# Design review: antibody Fv variants against a TusA family sulfurtransferase

Target, a sulfurtransferase TusA family protein: MSDTRLEADVTVNAIGSSCPGPMMDLVGKAKDVDPGTVIRLQSSNEETEPDVSEWASESGNELVDVVDRGDHWDLYVRIDD

Starting Fv: VH: QVQLQESGPGLVKPSETLSLTCTVSGFSVSDYNWHWVRQAPGKGLEWLGVIDEDGETTYNTPFTSRLTISVDTSKNQFSLKLSSVTAADTAVYYCARTELMVFDHWGQGTLVTVSS VL: EIVLTQSPDFQSVTPKEKVTITCRASQSVLSFLHWYQQKPDQSPKLLIKHASTLESGIPSRFSGSGSGTDFTLTINSLEAEDAATYYCQQAFRLPKTFGQGTKLEIK

Predicted structure:
């Protein structure tokens, strides 16, 4: 279902930003939140998902889901400590 | 101390609008996600909807046409309006906060009875 | 919508015994599964978060386990004050859903 809904603790809106903007915004926010926080990163850049996936794998964070909203993607990232 | 307190009429007539307010103290209502959950007498818990820190709402499917959740930041409150009520809407209504996806604070609950 | 089915619905138990309550999800919720205790005329109280993490201030006789679709709440050495209704709740997807509840009573 294209209307999959998840709750997030905080949203980072990077719609309209080109690479590496969405990734830099995510990384900056991740440093500012408590462990266990679910960040919803909003991006209209198709490169964001592979970038977030690689970053999460390297940093010990988790890409929980990616939802296509039509005009952007919602990427749900759980921050580990 | 963090406290959530529901307020509103305890009796509502069928077909009218149920209206409740949750007053938040200890936190800013702008900083978290705020939910309404209800429990019919002798029954389980039913999630109604959420308003997030950006003011976006999500409602449980049966309530999408009848439910409105809103925030008043100046009073540090969020509210519920449920239109066209019937006896099936009789329940204890809870406001609640999530942090890290967990309901970590609940109001004490307020019974709303729908009766003529 | 993700349906949570608890077992048992009701159990009468003797103090100091071990109690096990299960929660089965209709689809994976990863570890986004929480347990609440509710006593009569009270609001729910968080016990276990994220399947297995004990909430601060909750006695260590409570524990949780599981991931994906199958979860368990355990009370080791039940106390009289543990008579209550217990709910599992998934937070993986909206709408948030609760199990139907398990009522524990003291024999």
């Amino acid at each position: 279902m294209s209307d999959t809904r998840l709750e997030a603790d905080v949203t980072v809106n990077a719609i309209g930003s080109s690479c590496p903007g969405p990734m830099m915004d995510l990384v900056g926010k991740a440093k500012d939140v408590d462990p266990g926080t679910v960040i919803r990163l909003q991006s209209s850049n198709e490169e964001t998902e592979p970038d977030v996936s690689e970053w999460a794998s390297e940093s010990g964070n988790e890409l929980v889901d990616v939802v296509d909203r039509g005009d952007h993607w919602d990427l749900y990232v759980r921050i580990d400590d | 101390q963090v406290q959530l307190q529901e307020s509103g009429p305890g009796l509502v007539k069928p077909s009218e609008t149920l209206s409740l307010t949750c007053t938040v103290s200890g936190f800013s209502v702008s900083d978290y996600n705020w939910h309404w959950v209800r429990q019919a007498p002798g029954k389980g818990l039913e999630w109604l909807g959420v308003i997030d820190e950006d003011g976006e709402t999500t409602y449980n499917t049966p309530f999408t046409s009848r439910l409105t959740i809103s925030v008043d930041t100046s009073k540090n409150q969020f509210s519920l309006k449920l239109s066209s009520v019937t006896a099936a809407d009789t329940a204890v209504y809870y406001c609640a906060r999530t942090e890290l996806m967990v309901f970590d604070h609940w109001g004490q609950g307020t019974l709303v009875t729908v009766s003529s | 919508e993700i349906v949570l089915t608890q077992s048992p619905d009701f159990q009468s138990v003797t103090p100091k015994e071990k109690v096990t309550i299960t929660c089965r999800a209709s689809q994976s919720v990863l570890s986004f599964l929480h347990w609440y205790q509710q006593k009569p005329d009270q609001s729910p109280k968080l016990l276990i978060k994220h399947a297995s993490t004990l909430e601060s201030g909750i006695p260590s006789r409570f524990s949780g386990s599981g991931s994906g679709t199958d979860f368990t709440l355990t009370i080791n050495s039940l106390e009289a004050e543990d008579a209550a209704t217990y709910y599992c709740q998934q937070a993986f997807r909206l709408p948030k859903t609760f199990g139907q509840g398990t009522k524990l009573e003291i024999k």

Binder residues are marked HC (heavy chain) or LC (light chain) and numbered sequentially along each chain; unmarked residues belong to the target. All structures and binding outcomes here were computed, and none was measured in an assay.

The site combined the target's N-terminal loop, around R5 to D9, with strand residues including T11, V38, R40, V64, D65 and R78. In the starting model, E7 took hydrogen bonds from HC N33, HC H35 and HC T98 and formed a salt bridge with LC K96. HC M101 and LC L94 lay along the loop, while HC D52 and HC E56 paired with R40, and LC R93 with D65.

## Trial 1: HC E53R

HC E53R gave a better predicted binder than the start and became the current lead. The CDR-H2 glutamate had only grazed D9, V10 and T11, whereas arginine hydrogen-bonded to the D9 backbone. Replacing a negative charge with a positive one beside this acidic loop probably helped too.

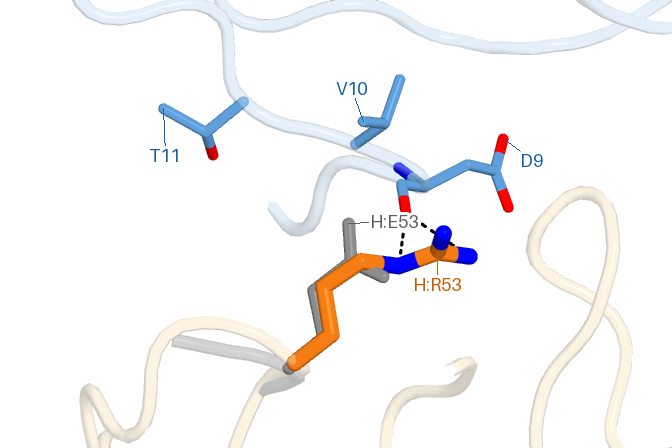
HC E53R beside D9, V10 and T11, with the old side chain gray, the new one orange and target residues blue. The close-ups each come from a single predicted structure, whose polar contacts are dashed; the text goes by what most predictions agree on, which may be fewer bonds.

## Trial 2: LC L94I

LC L94I underperformed the current lead in silico. In CDR-L3, leucine had rested against R5, L6 and E7 and made a backbone-to-backbone hydrogen bond with R5. Isoleucine kept that bond but packed against R5 alone, perhaps because its branching suited the loop less well. Elsewhere, LC F92 shifted from V64 to L6, and HC M101 gained contact with V38.

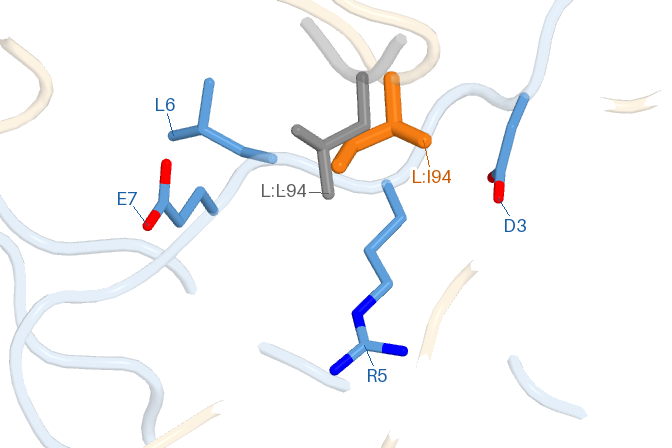
LC L94I with target R5, L6 and E7.

## Trial 3: HC M101K

With HC M101K, the modelled interface deteriorated sharply. The CDR-H3 methionine had lain against E7, A8 and D9, and the lysine variant could not be placed reliably. Despite the nearby acids, burying a charge here may have been too costly.

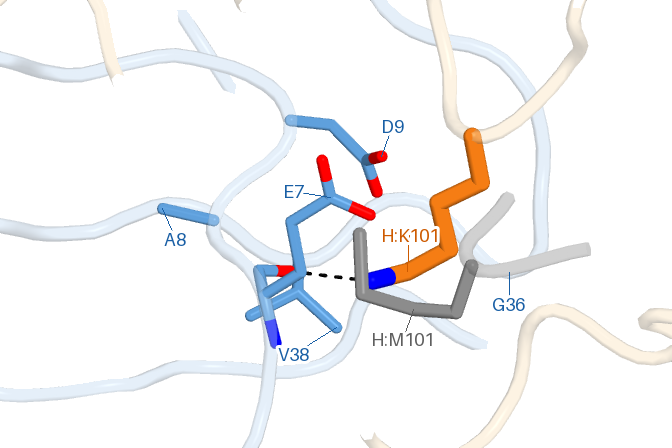
HC M101K among target E7, A8, D9 and V38.

## Trial 4: LC L94K

LC L94K was a far poorer predicted binder than the current lead. No dependable binding arrangement emerged. Lysine would have put a positive charge near R5 in place of leucine's nonpolar packing, a plausible cause.

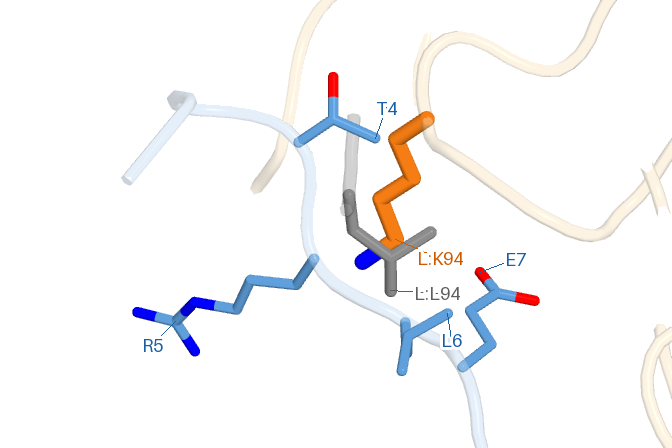
LC L94K beside target residues T4 to E7.

## Trial 5: LC F92R + LC K96T

LC F92R + LC K96T underperformed heavily in silico. In CDR-L3, the phenylalanine had covered V64, and the lysine had packed and formed a salt bridge with E7. The variant's placement was uncertain, and a charge beside valine, the loss of a partner for E7, or both could have been responsible.

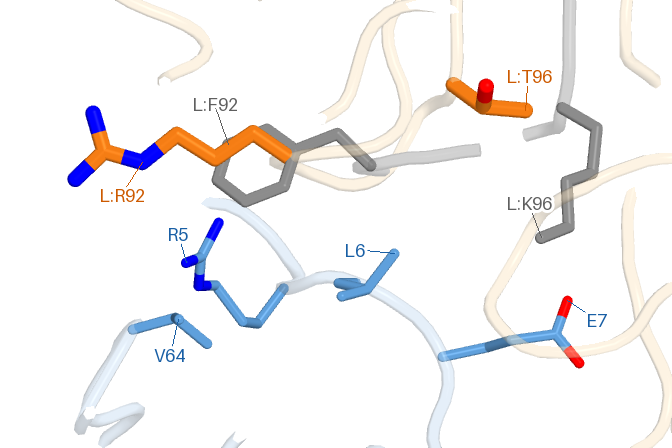
LC F92R + LC K96T with target R5, L6, E7 and V64.

## Trial 6: HC D54P

HC D54P left predicted binding about the same and was not carried forward. The CDR-H2 aspartate had hydrogen-bonded to T11, while proline only brushed T11 and R40. That bond apparently contributed little.

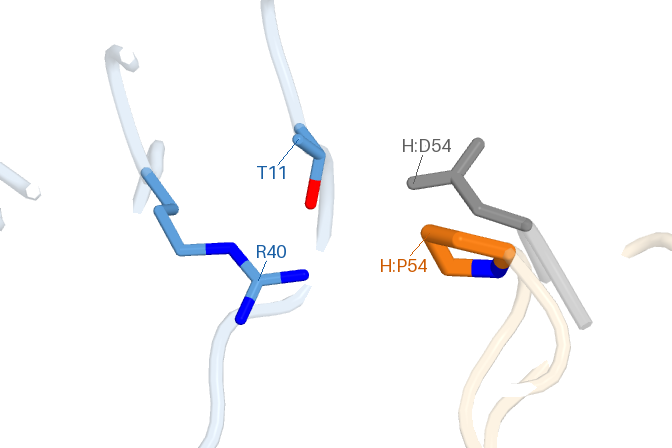
HC D54P near target T11 and R40.

## Trial 7: LC L94S

LC L94S was expected to be a much weaker binder than the current lead. It yielded no trustworthy model of the complex. Serine was probably too small and polar to replace leucine against R5, L6 and E7. Alongside isoleucine and lysine, it suggested that both shape and nonpolar character mattered here.

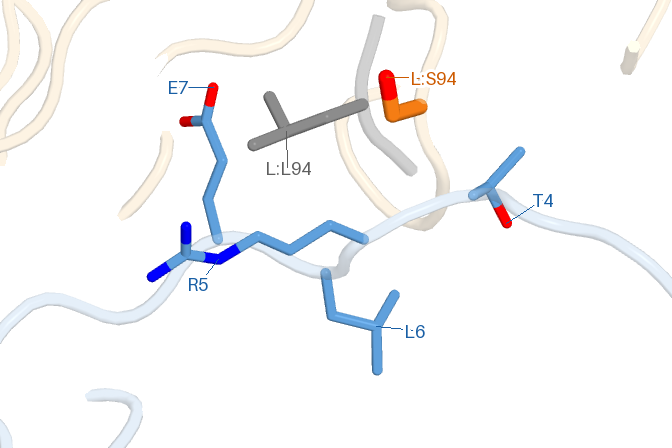
LC L94S alongside target T4, R5, L6 and E7.

## Trial 8: HC R53K + HC D54I

HC R53K + HC D54I performed about level with the current lead in silico, so the lead stood. Lysine preserved arginine's hydrogen bond to the D9 backbone, and isoleucine traded aspartate's bond to T11 for packing on the same residue. This part of CDR-H2 seemed tolerant, at least with a positive donor at HC 53.

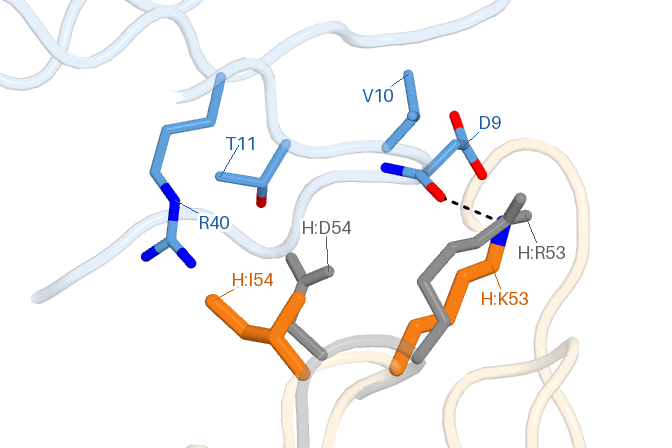
HC R53K + HC D54I facing target D9, V10, T11 and R40.

## Trial 9: HC H35D

The modelled interface deteriorated severely with HC H35D. The CDR-H1 histidine had hydrogen-bonded to E7, and the variant had no well-defined position on the target. Aspartate likely removed that bond and repelled the glutamate.

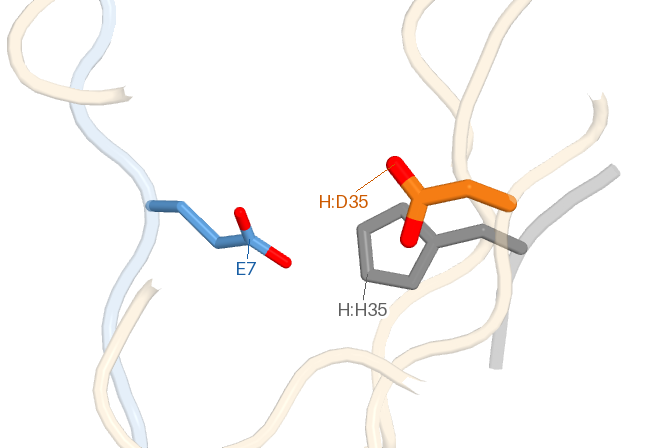
HC H35D next to target E7.

## Trial 10: HC L100Y

HC L100Y improved the modelled interface and joined HC E53R in the current lead. Tyrosine kept this CDR-H3 position's backbone hydrogen bond to D9 and its packing against G36 and T37. It also reached D34 in the adjoining loop, adding packing and a hydrogen bond, which plausibly explained the advantage of a longer, hydroxyl-tipped side chain. Elsewhere, HC M101 gained contact with V38, and LC F32 with V64.

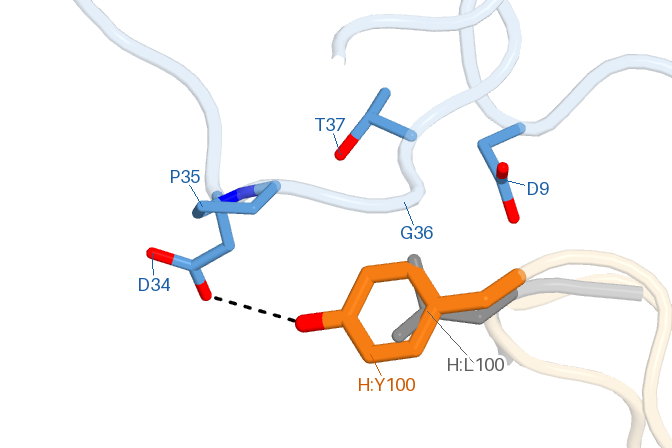
HC L100Y with target D9, D34, G36 and T37.

## Trial 11: HC M101Y

HC M101Y was a much poorer predicted binder than the updated lead. Methionine had fitted among E7, A8, D9 and V38, and with tyrosine no reliable complex was obtained. A rigid ring may not have fitted the space occupied by a flexible chain.

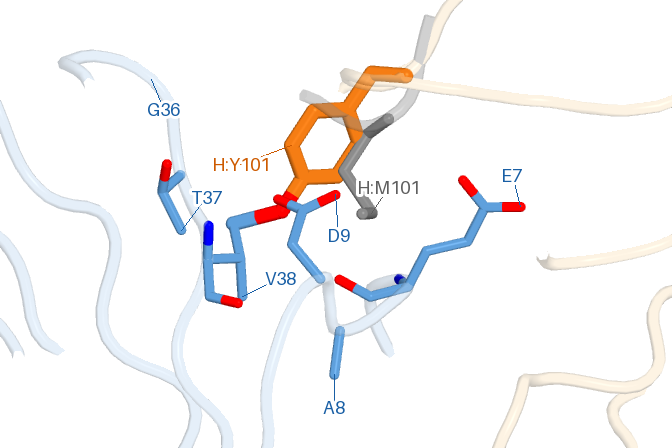
HC M101Y beside target E7, A8, D9 and V38.

## Trial 12: HC M101K

HC M101K, now made alongside HC Y100, again underperformed by a wide margin in silico. The binding geometry was once more unresolved. The neighboring tyrosine evidently could not compensate for putting a charge where methionine had met the loop and V38.

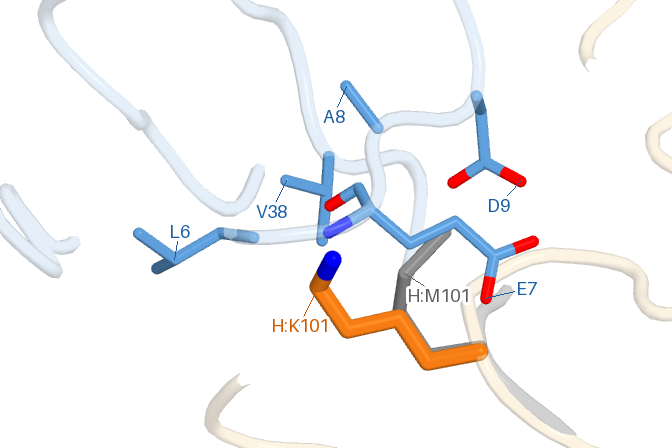
HC M101K laid onto the earlier design's pose, with target L6 to D9 and V38.

## Trial 13: HC M101W

HC M101W was expected to bind far more weakly than the current lead. The variant could not be positioned with confidence. Like tyrosine, tryptophan was probably too bulky for methionine's place between the loop and V38.

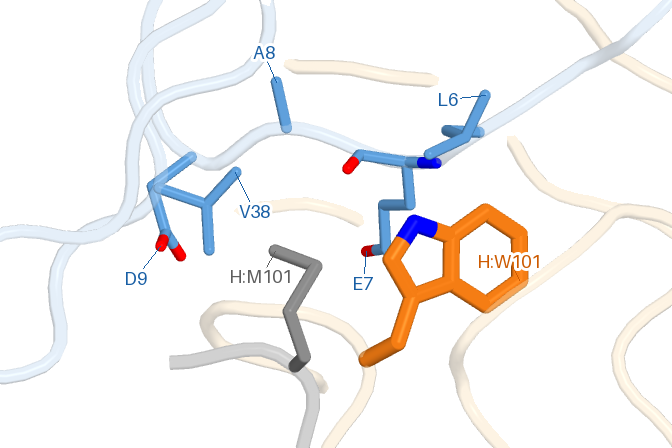
HC M101W overlaid on the earlier design's pose, with target L6 to D9 and V38.

## Trial 14: HC R53L + HC M101T

HC R53L + HC M101T produced a poorer predicted binder and was set aside. Leucine lay against D9 and V10 without arginine's hydrogen bond, and the short threonine only skimmed E7, D9 and V38, where methionine had packed. HC D54 gained a salt bridge with R40, apparently too little to compensate. The cost could not be assigned to either mutation alone.

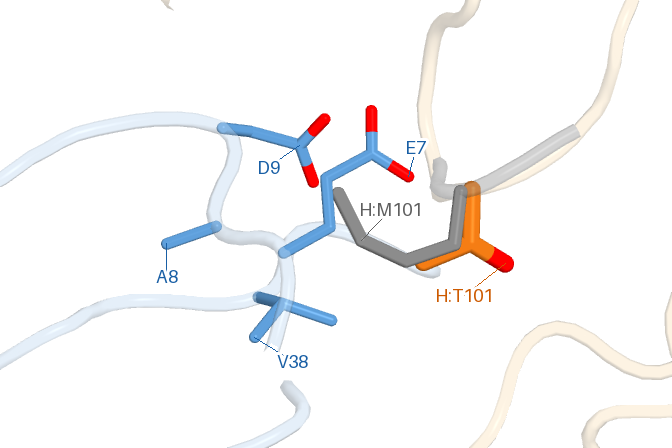
HC M101T near target E7, A8, D9 and V38.

## Trial 15: LC F92Y + LC K96Y

LC F92Y + LC K96Y outperformed the current lead in silico, and both mutations were carried forward. LC Y92 covered V64 as phenylalanine had, while LC Y96 replaced the salt bridge to E7 with a hydrogen bond and packing. HC T58 gained a hydrogen bond to R5 and LC H50 met R78, though LC L94 lost contact with E7. A ring bearing a donor may have enclosed E7 better than lysine, but neither mutation was tested alone.

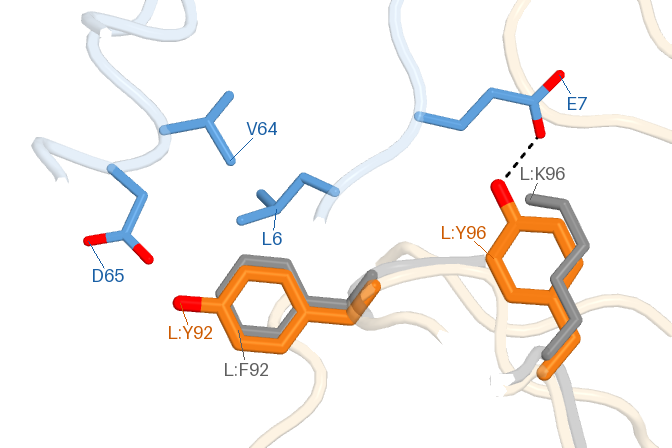
LC F92Y + LC K96Y with target L6, E7, V64 and D65.

## Trial 16: HC Y100L + LC Y96K

With HC Y100L + LC Y96K, the modelled interface deteriorated greatly, and the lead kept both tyrosines. Leucine retained the contacts with D9, G36 and T37 but lost D34, and lysine restored the E7 salt bridge. The HC T58 bond to R5 and LC H50 packing on R78 disappeared, while LC S31 bonded to R78 and LC L94 regained E7. The result supported the two tyrosines jointly without separating their contributions.

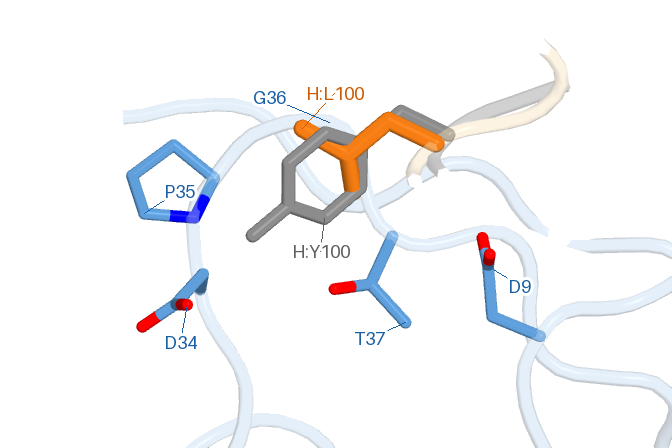
HC Y100L beside target D9, D34, G36 and T37.

## The design with HC E53R + HC L100Y + LC F92Y + LC K96Y

The best design came from trial 15. It was a far better predicted binder than the start, with a confidently modelled interface.

Final Fv: VH: QVQLQESGPGLVKPSETLSLTCTVSGFSVSDYNWHWVRQAPGKGLEWLGVIDRDGETTYNTPFTSRLTISVDTSKNQFSLKLSSVTAADTAVYYCARTEYMVFDHWGQGTLVTVSS VL: EIVLTQSPDFQSVTPKEKVTITCRASQSVLSFLHWYQQKPDQSPKLLIKHASTLESGIPSRFSGSGSGTDFTLTINSLEAEDAATYYCQQAYRLPYTFGQGTKLEIK

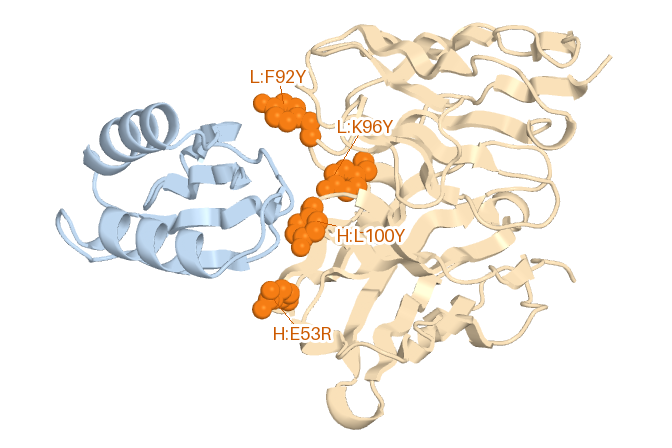
The whole final complex, with the target pale blue, the binder pale orange and side chains that differ from the start as orange spheres.

## What this target wants from a binder

The predictions favored a close fit around the N-terminal loop, with E7 surrounded by hydrogen-bonding side chains: HC N33, HC H35, HC T98 and LC Y96. They preferred leucine at LC 94, against R5 and L6, and flexible, uncharged methionine at HC 101, between the loop and V38. Every variant that replaced either was a poorer predicted binder.

Around that core, the models favored tyrosine at HC 100 to reach D34 and a positive donor at HC 53 for the D9 backbone. The best design also kept an aromatic ring at LC 92 over V64, and salt bridges from HC D52 to R40 and LC R93 to D65, though those bridges were never tested. HC 54 appeared to be the position most open to change.

The predictions argued against an acid at HC 35 or HC 53, against lysine or large aromatics at HC 101, and against isoleucine, lysine or serine at LC 94. Threonine at HC 101 or LC 96, leucine at HC 53 and arginine at LC 92 also looked unfavorable, but each was seen only in a double mutant.